# Designing a minibinder for an HxlR-type helix-turn-helix protein

A binder for this site has to reconcile two kinds of chemistry. The target, an HTH hxlR-type domain-containing protein from Hyphomicrobiales, places arginines and other polar groups close to nonpolar side chains and a proline-containing loop. Covering nonpolar surface is generally favorable, but any polar group covered along with it needs a partner to replace the water it loses.

Target sequence: MSFDLGPEPAAASGRLNCSVELQEYLSVVQRGLKAITGKWKGEILCLLSEGPKRFNELRRGIPGVTQHMLAAQLRDLEKSGLIVRHDYEQAPPRVEYELSEAGKALRTVGDALHDWAKTYAPASEIDRH

Starting sequence of the 86-residue minibinder: SNEFPKEMKKAMDEAAKDIEKASSAEELKELINRVDAMYSEVESAVLEHAKNNPEPDPEYDRLYFELFDYADELLDELEKKLKELQ

Here is the predicted structure of the unmutated complex.
């Protein structure tokens, strides 16, 4: 009895030899990665997993972040639906950020990625910006 | 641009004087609310500036970090005084 030796790599024409089903799967995964990729986004989501935070509480928890960058990343995360901004306009004025349901669901993804990377992604090439 | 930080610092300076004079828990809690409102105004200004200015501005950041730090000092002082009354 013989076994298939596994799939061959894509042809040199610049296309991967992937099925339509695999391409759709990868498209979904890539959308998820795009939503969470960006400087400071991981740190923000991690801090908010502890509960709602004000802007300056987040700034203090992220050494090296600028106010401009923090404000921009919070806006991006809000637009992506990963966090909710609470504006308590009534009194006193108060703004807090917290994880949305989508943001809370990322905890399982983050834990799985951490566990995989701890074993299989060697630290020798870590680039810290 | 420069008027908001100057006016906010003035308001915080006045709050500092009122903290020195305050002697009741009701006065201290009102001052906490007042400083929290100033904190929120600084936050709103930073978020609005970042929305309208795509590039970082280190001088703007330093100025507004100083306002945040001042508000935090006032809140710490208020917390200590309130704790001493209890």
């Amino acid at each position: 009895m013989s076994f298939d030796l596994g799939p061959e790599p894509a042809a040199a024409s610049g296309r991967l030899n992937c099925s339509v089903e695999l391409q759709e799967y990868l498209s979904v995964v890539q959308r998820g990665l795009k939503a969470i990729t960006g400087k400071w986004k991981g740190e923000i989501l991690c801090l908010l997993s502890e509960g709602p935070k004000r802007f300056n509480e987040l700034r203090r928890g992220i050494p090296g972040v600028t106010q401009h960058m923090l404000a921009a990343q919070l806006r991006d995360l809000e637009k992506s639906g990963l966090i909710v901004r609470h504006d308590y306009e009534q009194a006193p004025p108060r703004v807090e950020y917290e994880l949305s349901e989508a943001g809370k669901a990322l905890r399982t993804v983050g834990d799985a990625l951490h566990d995989w990377a701890k074993t299989y992604a060697p630290a020798s090439e870590i680039d810290r910006h | 641009s420069n008027e908001f930080p100057k006016e906010m610092k003035k308001a915080m300076d006045e709050a500092a004087k009122d903290i020195e004079k305050a002697s009741s828990a009701e006065e201290l809690k009102e001052l906490i609310n007042r400083v929290d409102a100033m904190y929120s105004e600084v936050e709103s200004a930073v978020l609005e500036h970042a929305k309208n200015n795509p590039e970082p501005d280190p001088e703007y950041d330093r100025l507004y970090f100083e306002l945040f730090d001042y508000a935090d000092e006032l809140l710490d002082e208020l917390e200590k005084k309130l704790k001493e009354l209890q």

All structures and binding effects described here were predicted by a model, and experiments might show something different.

The starting binder met the target with helix 2, helix 3 and the loop between them. Helix 2 ran from the target's Pro93 past Phe55 to His68, while helix 3 faced the target's Asn56, Arg59, Arg60 and Gln67. Each design changed a few binder residues in the parent sequence, meaning the best sequence up to that point, and was compared with it.

Design 1. Asp36Ile + Phe68Ile was predicted to bind worse. On helix 2, Asp36 had formed a salt bridge with target Arg54, and on helix 3, Phe68 had rested against the target's Phe55, Asn56 and Gln67. The variant could not be placed reliably, so the lost charge and the lost ring were both only possible causes.

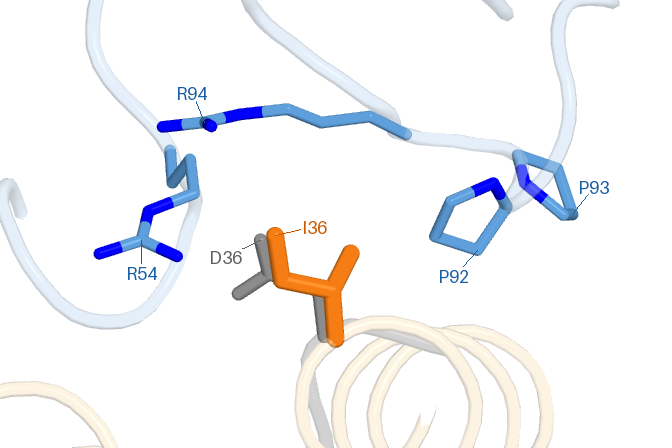
Asp36Ile beside target Arg54, Pro92, Pro93 and Arg94, with the old side chain in gray, the new one in orange and target residues in blue. These views use one predicted model apiece and draw its polar contacts as dashes; the text counts only contacts that most of the models share.

Design 2. Asp61Glu + Glu79Tyr, both on helix 3, was expected to enhance affinity and became the parent sequence. Asp61 had made a backbone hydrogen bond to target Gln67. Glu61 lay against the target's Thr66 and Gln67 and hydrogen-bonded to the backbone of Gln67 and His68, suggesting that an extra methylene brought the carboxylate within reach. Binder Asp36 also gained a salt bridge to target Arg94. Position 79 had no lasting contact before or after, although its contribution was not tested separately.

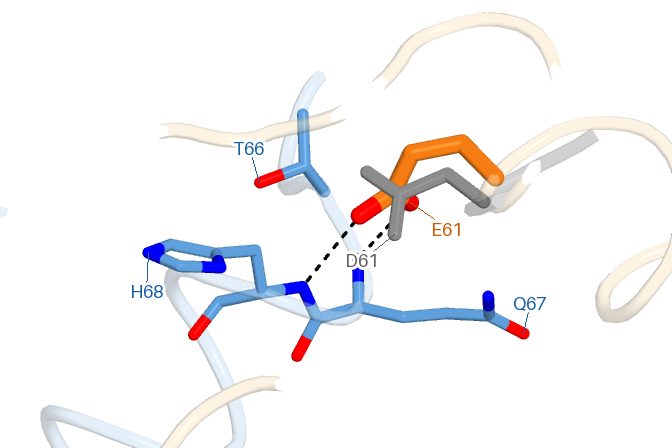
Asp61Glu with target Thr66, Gln67 and His68.

Design 3. Ala50Tyr + Glu55Leu gave a predicted loss. Near the end of helix 2, Ala50 had touched target His68, and tyrosine extended to the target's Gln67, Ala71 and Arg75 as well. In the binder's loop, Leu55 gave up a marginal contact with target His68. Binder Glu61 no longer rested on target Thr66, so the bulky ring may have unsettled its neighbors.

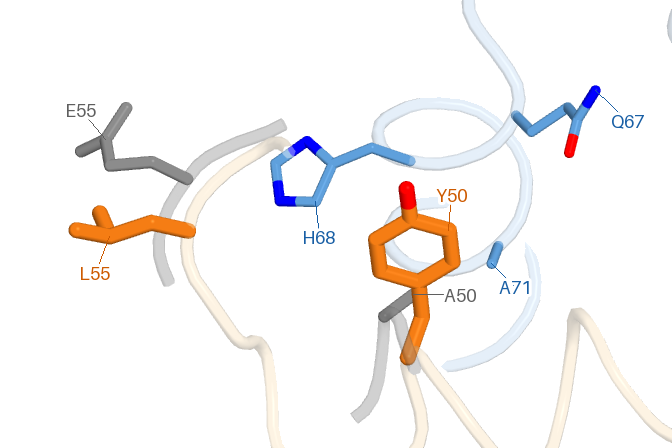
Ala50Tyr + Glu55Leu with target Gln67, His68 and Ala71.

Design 4. Lys51Glu + Pro56Gln + Tyr64Gln made the modelled interaction much weaker. Glu51 turned a glancing contact with target Arg75 into a salt bridge, while Gln56 still met target His68 and Gln64 still grazed target Gln67. However, binder Glu61 lost its packing against target Thr66, and binder Phe65 and Phe68 lost contacts with target Gln67. Removing the loop's rigid proline may have loosened this region.

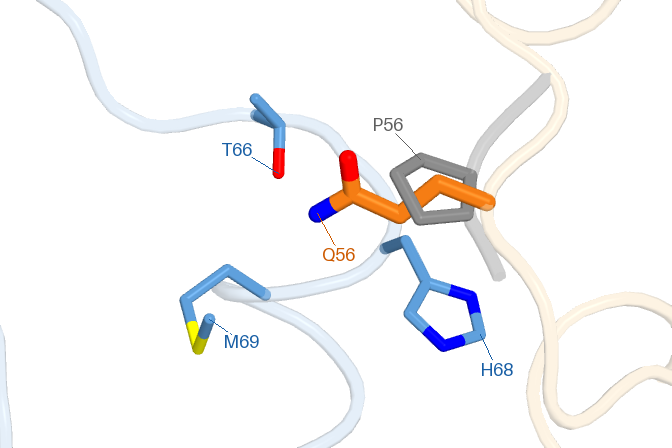
Pro56Gln near target Thr66, His68 and Met69.

Design 5. Asn33Leu + Glu55Asn + Pro56Ser was predicted to impair binding. The changed residues kept their partners, target Pro92 for position 33 and target His68 for the loop positions. Elsewhere, binder Asp36 lost its salt bridge to target Arg94, and binder Phe65 its backbone hydrogen bond to target Gln67. A more flexible loop was again a plausible but unproven cause.

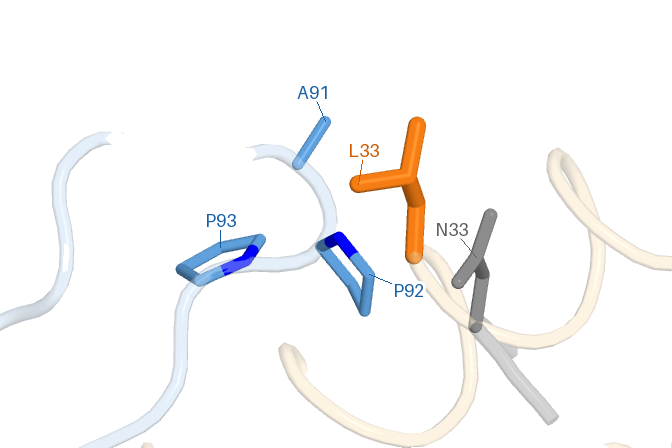
Asn33Leu beside target Ala91, Pro92 and Pro93.

Design 6. Val46Tyr + Glu61His was expected to reduce affinity greatly. No dependable complex emerged. In the parent sequence, Val46 on helix 2 sat against the target's Phe55 and Gln67, where tyrosine might not have fitted. Histidine also removed the binder carboxylate that had engaged the target's backbone.

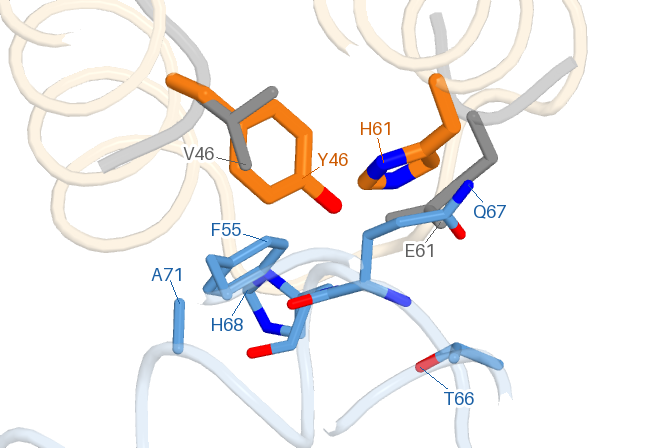
Val46Tyr + Glu61His with target Phe55, Thr66, Gln67, His68 and Ala71.

Design 7. Ser40Asp + Glu61His was predicted to bind far worse. Its position on the target was uncertain. Ser40 on helix 2 had hydrogen-bonded to the backbone of target Pro93, whose carbonyl needs a donor that charged aspartate cannot supply. Glu61His had now appeared in two large predicted losses, which cast suspicion on it without isolating it.

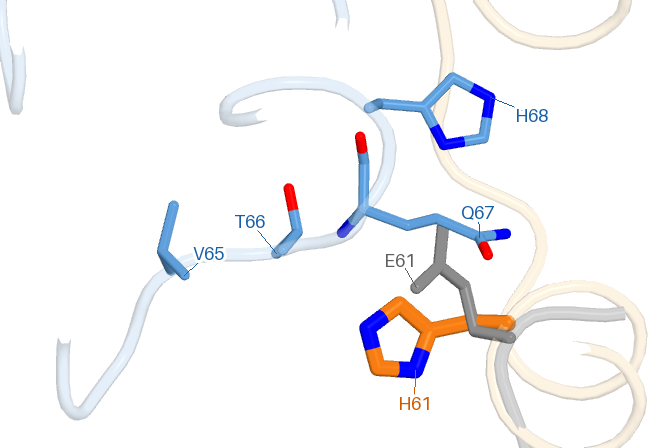
Glu61His near target Val65, Thr66, Gln67 and His68.

Design 8. Tyr64Phe + Phe68Tyr produced a large predicted loss. These changes merely removed a hydroxyl from a helix 3 ring that grazed target Gln67 and added one to the ring lying against target Phe55. Burying that hydroxyl could have been costly, but there was no trustworthy structure to confirm it.

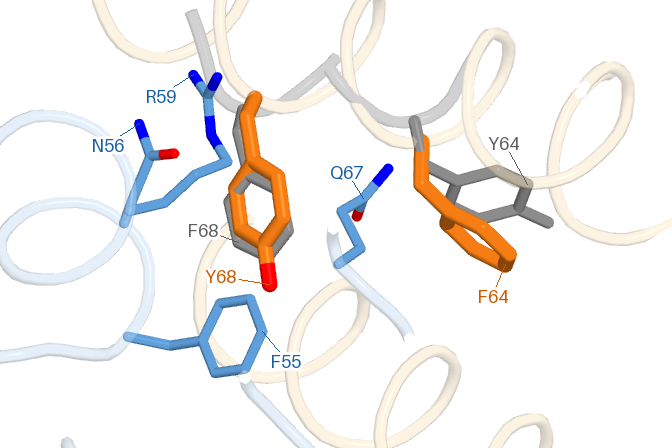
Tyr64Phe + Phe68Tyr with target Phe55, Asn56, Arg59 and Gln67.

Design 9. Asn33Tyr + Leu47Phe, both on helix 2, was predicted to improve binding and was carried forward. Tyr33 lay on target Pro92, as asparagine had. Phe47 kept leucine's contacts with the target's Phe55 and Ala71 and also reached Leu74. Fuller coverage of this nonpolar patch was a reasonable explanation, though aromatic rings also pair well with proline and either change could have helped.

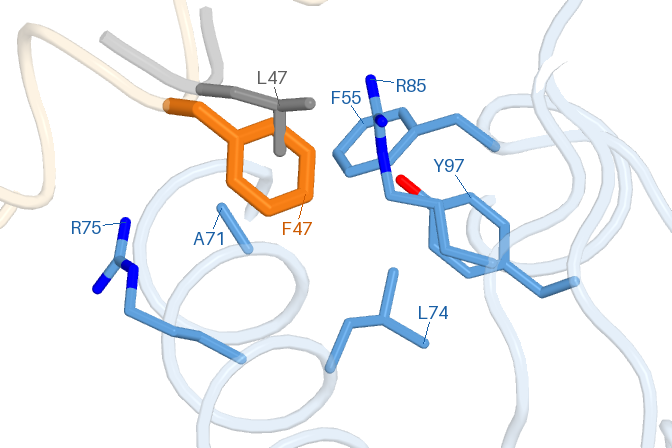
Leu47Phe among target Phe55, Ala71, Leu74, Arg75, Arg85 and Tyr97.

Design 10. With Asp36Trp + Glu43Trp, the modelled interaction became far weaker. Asp36 had paired with target Arg54, while Glu43, midway along helix 2, had touched the target's Phe55 and Val95 and hydrogen-bonded to Tyr97. The variant had no reliable binding geometry. Its large rings may have crowded the interface while removing charges suited to an arginine-rich surface.

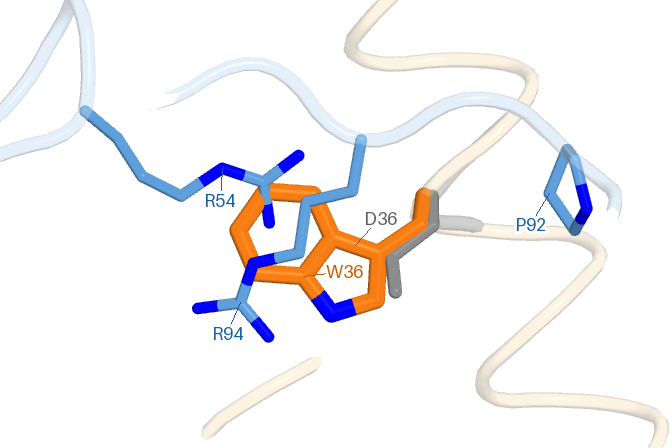
Asp36Trp laid onto the earlier design's pose, with target Arg54, Pro92 and Arg94.

Design 11. Ser40Leu + Phe65Ala brought a predicted gain and became the parent sequence. Leu40 traded serine's hydrogen bond to target Pro93 for nonpolar contact with target Val95. On helix 3, Ala65 gave up the ring's packing against the target's Arg59 and Gln67 but kept the backbone hydrogen bond to Gln67. Binder Tyr33 also gained contact with the target's Ala91 and Pro93, suggesting that helix 2 had settled more closely.

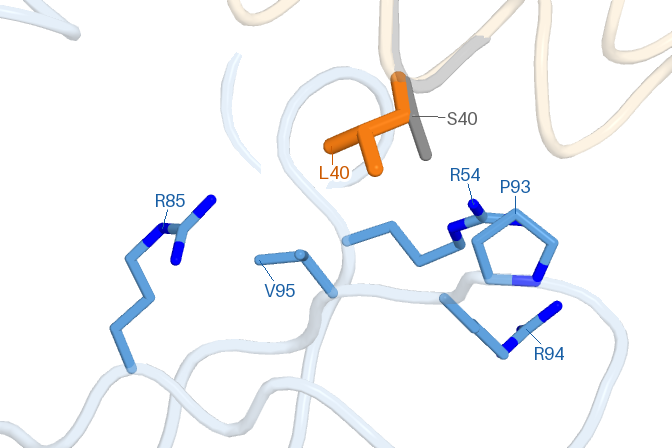
Ser40Leu with target Arg54, Arg85, Pro93, Arg94 and Val95.

Design 12. Ile32Phe + Asp69Glu was expected to reduce affinity. On helix 2, Phe32 only brushed target Pro92, where isoleucine had sat closely. On helix 3, Glu69 preserved aspartate's hydrogen bond to target Asn56 and salt bridges to target Arg59 and Arg60. Poorer packing was the visible difference, but the longer, more flexible acid might also have carried a cost.

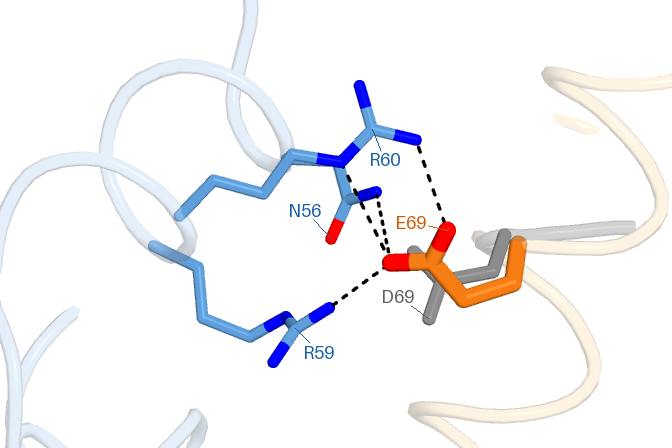
Asp69Glu facing target Asn56, Arg59 and Arg60.

Design 13. Ala50Leu + Phe68Ser was predicted to bind worse. Leu50 reached beyond the target's His68 to Ala71 and Ala72. Ser68 stayed on target Asn56 but lost the ring's contacts with target Phe55 and Gln67. Binder Val46, Asn53 and Glu61 also lost contacts, consistent with a gap at position 68, crowding at position 50, or both.

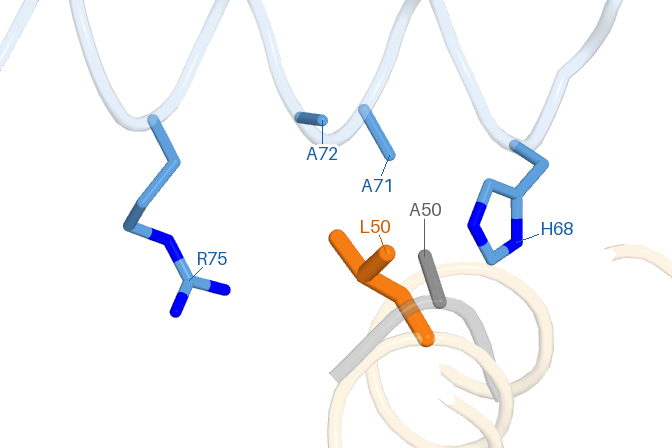
Ala50Leu beside target His68, Ala71, Ala72 and Arg75.

Design 14. Asp36Asn + Phe47Arg + Ala50Gly weakened the modelled interaction. Arg47 replaced a ring on the nonpolar patch with a positive charge near the target's Arg75 and Arg85, a likely source of repulsion. Gly50 retained little of alanine's contact with target His68. Asn36 exchanged the salt bridge to target Arg54 for a hydrogen bond and added contact with target Pro93.

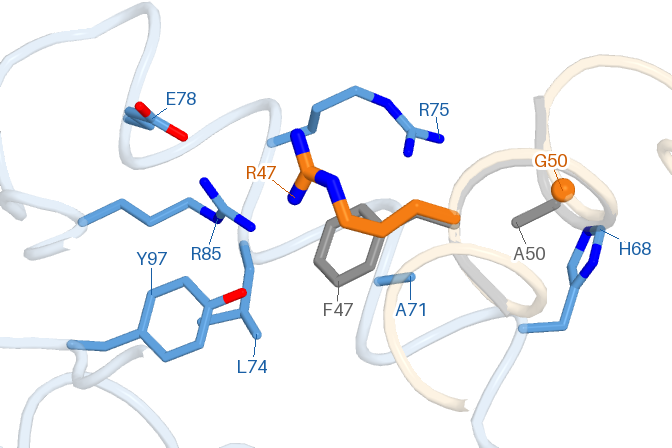
Phe47Arg + Ala50Gly with target residues including His68, Ala71, Leu74, Arg75 and Arg85.

Design 15. Glu43Trp + Asn53Glu was predicted to impair binding severely. Trp43 still touched target Phe55 and hydrogen-bonded to target Tyr97, and it added contact with the target's Arg85 and Val95. In the loop, Glu53 kept the backbone hydrogen bond to target His68. The contacts did not explain the result, although both designs containing Glu43Trp fared badly.

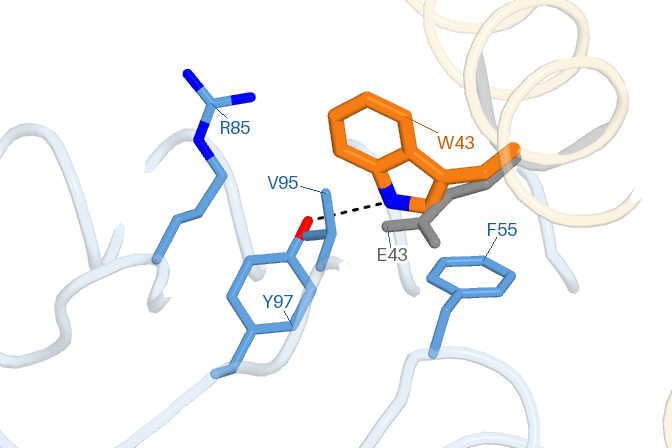
Glu43Trp among target Phe55, Arg85, Val95 and Tyr97.

Design 16. Asn53Gln + Pro54Lys left predicted binding about unchanged, and the parent sequence was retained. Both loop positions lost their backbone hydrogen bonds to target His68 and only skimmed it. Those bonds may have contributed little, perhaps because water could replace them.

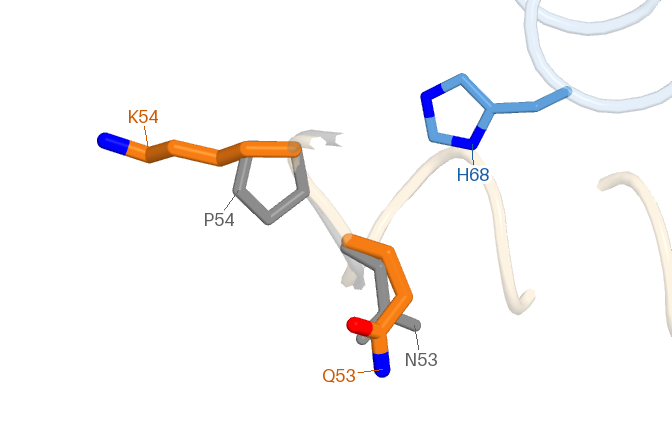
Asn53Gln + Pro54Lys near target His68.

Design 17. Ile32Val + Asp36Tyr led to a predicted loss. Val32 stayed against target Pro92. Tyr36 spread over the target's Pro92, Pro93 and Arg94 but gave up the salt bridge to target Arg54, which paired with binder Asp72 instead. The added surface apparently did not offset the lost polar partner at position 36, the smaller side chain at position 32, or both.

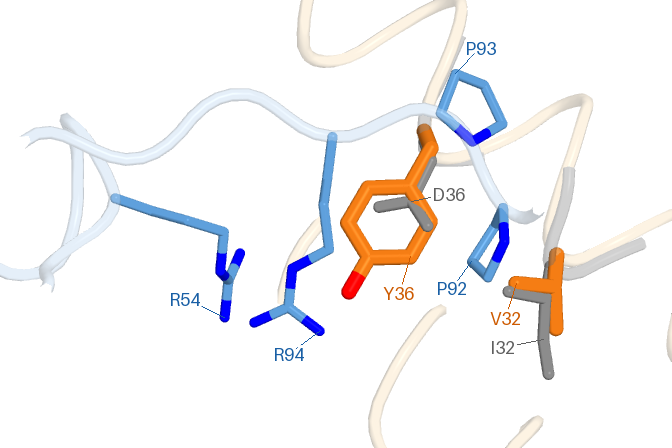
Ile32Val + Asp36Tyr with target Arg54, Pro92, Pro93 and Arg94.

Design 18. Asp36Asn + His49Tyr + Tyr60Phe was expected to enhance affinity and became the parent sequence. Asn36 held target Arg54 by a hydrogen bond in place of the salt bridge and lay against the target's Pro92 and Pro93. On helix 2, Tyr49 settled against target His68, which histidine had only grazed, while position 60 on helix 3 remained at the fringe of target Gln67. No single change could be credited, but the return of Asp36Asn suggested that design 14 had suffered from its other changes.

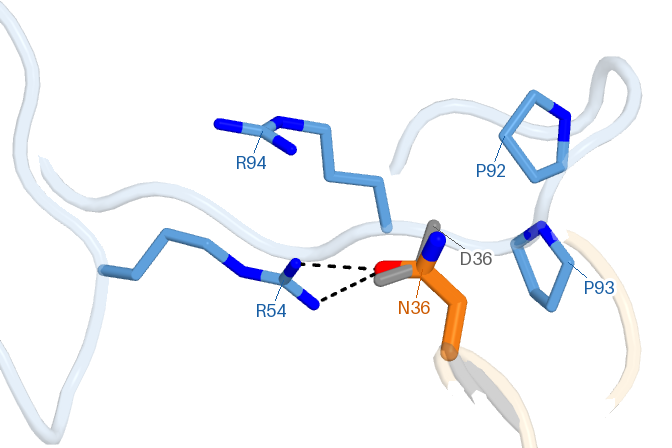
Asp36Asn beside target Arg54, Pro92, Pro93 and Arg94.

Design 19. Ala50Arg + Phe68Asp was predicted to bind far worse. The model found no convincing placement for it. A long cation replaced the small methyl group beside target His68, and a carboxylate replaced the ring against target Phe55. Either charge could have been costly to bury.

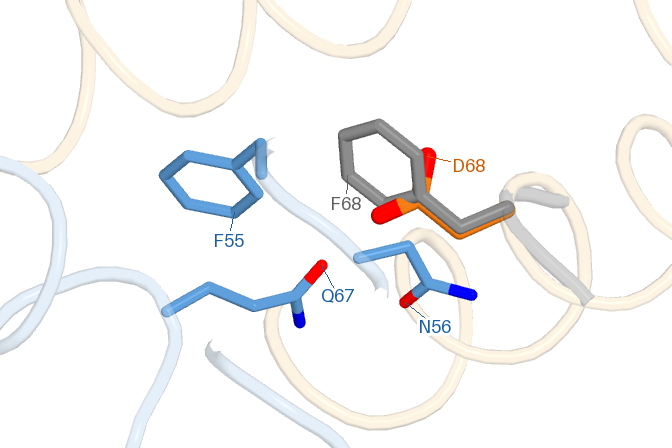
Phe68Asp laid onto the earlier design's pose, with target Phe55, Asn56 and Gln67.

The best sequence overall was design 18, which had a confidently modelled interface and was predicted to bind far better than the start. It carried Asn33Tyr + Asp36Asn + Ser40Leu + Leu47Phe + His49Tyr + Tyr60Phe + Asp61Glu + Phe65Ala + Glu79Tyr.

Final sequence: SNEFPKEMKKAMDEAAKDIEKASSAEELKELIYRVNAMYLEVESAVFEYAKNNPEPDPEFERLYAELFDYADELLDELYKKLKELQ

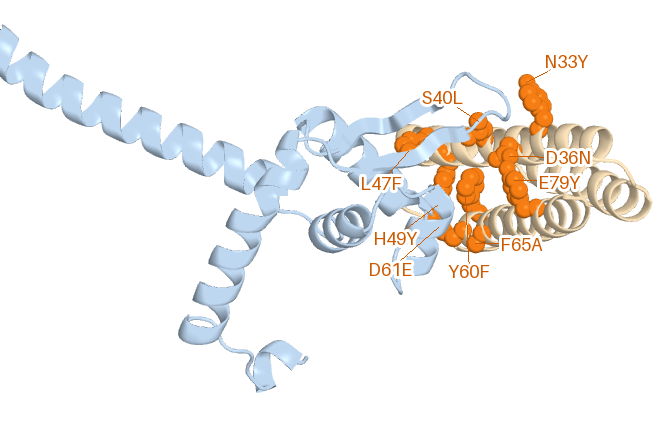
The final complex, with the target in pale blue, the binder in pale orange and side chains that differ from the start as orange spheres.

For this target, the predictions favored a nonpolar center with well-matched polar groups around it. Binder Val46, Phe47 and Phe68 gathered around target Phe55, with Phe47 extending to target Leu74. Binder Ile32, Tyr33 and Leu40 covered the target's proline loop and Val95, and binder Tyr49 rested on target His68. The preferred polar residues were glutamate at 61 for the target backbone at Gln67 and His68, glutamate at 43 for target Tyr97, and aspartate or asparagine at 36 for target Arg54. Binder Asp69 and Asp72 engaged target Asn56, and Asp69 also paired with target Arg59 and Arg60.

The predictions disfavored designs that replaced binder Phe68, Ala50 or Pro56, or that introduced tryptophan at 43, histidine at 61, arginine at 47, aspartate at 40, or a nonpolar or aromatic side chain at 36. Because changes always came in combination, these preferences remained inferences. Added contacts often accompanied a predicted loss, so a larger side chain looked most promising where it reached nearby nonpolar or aromatic surface without disturbing the central contacts.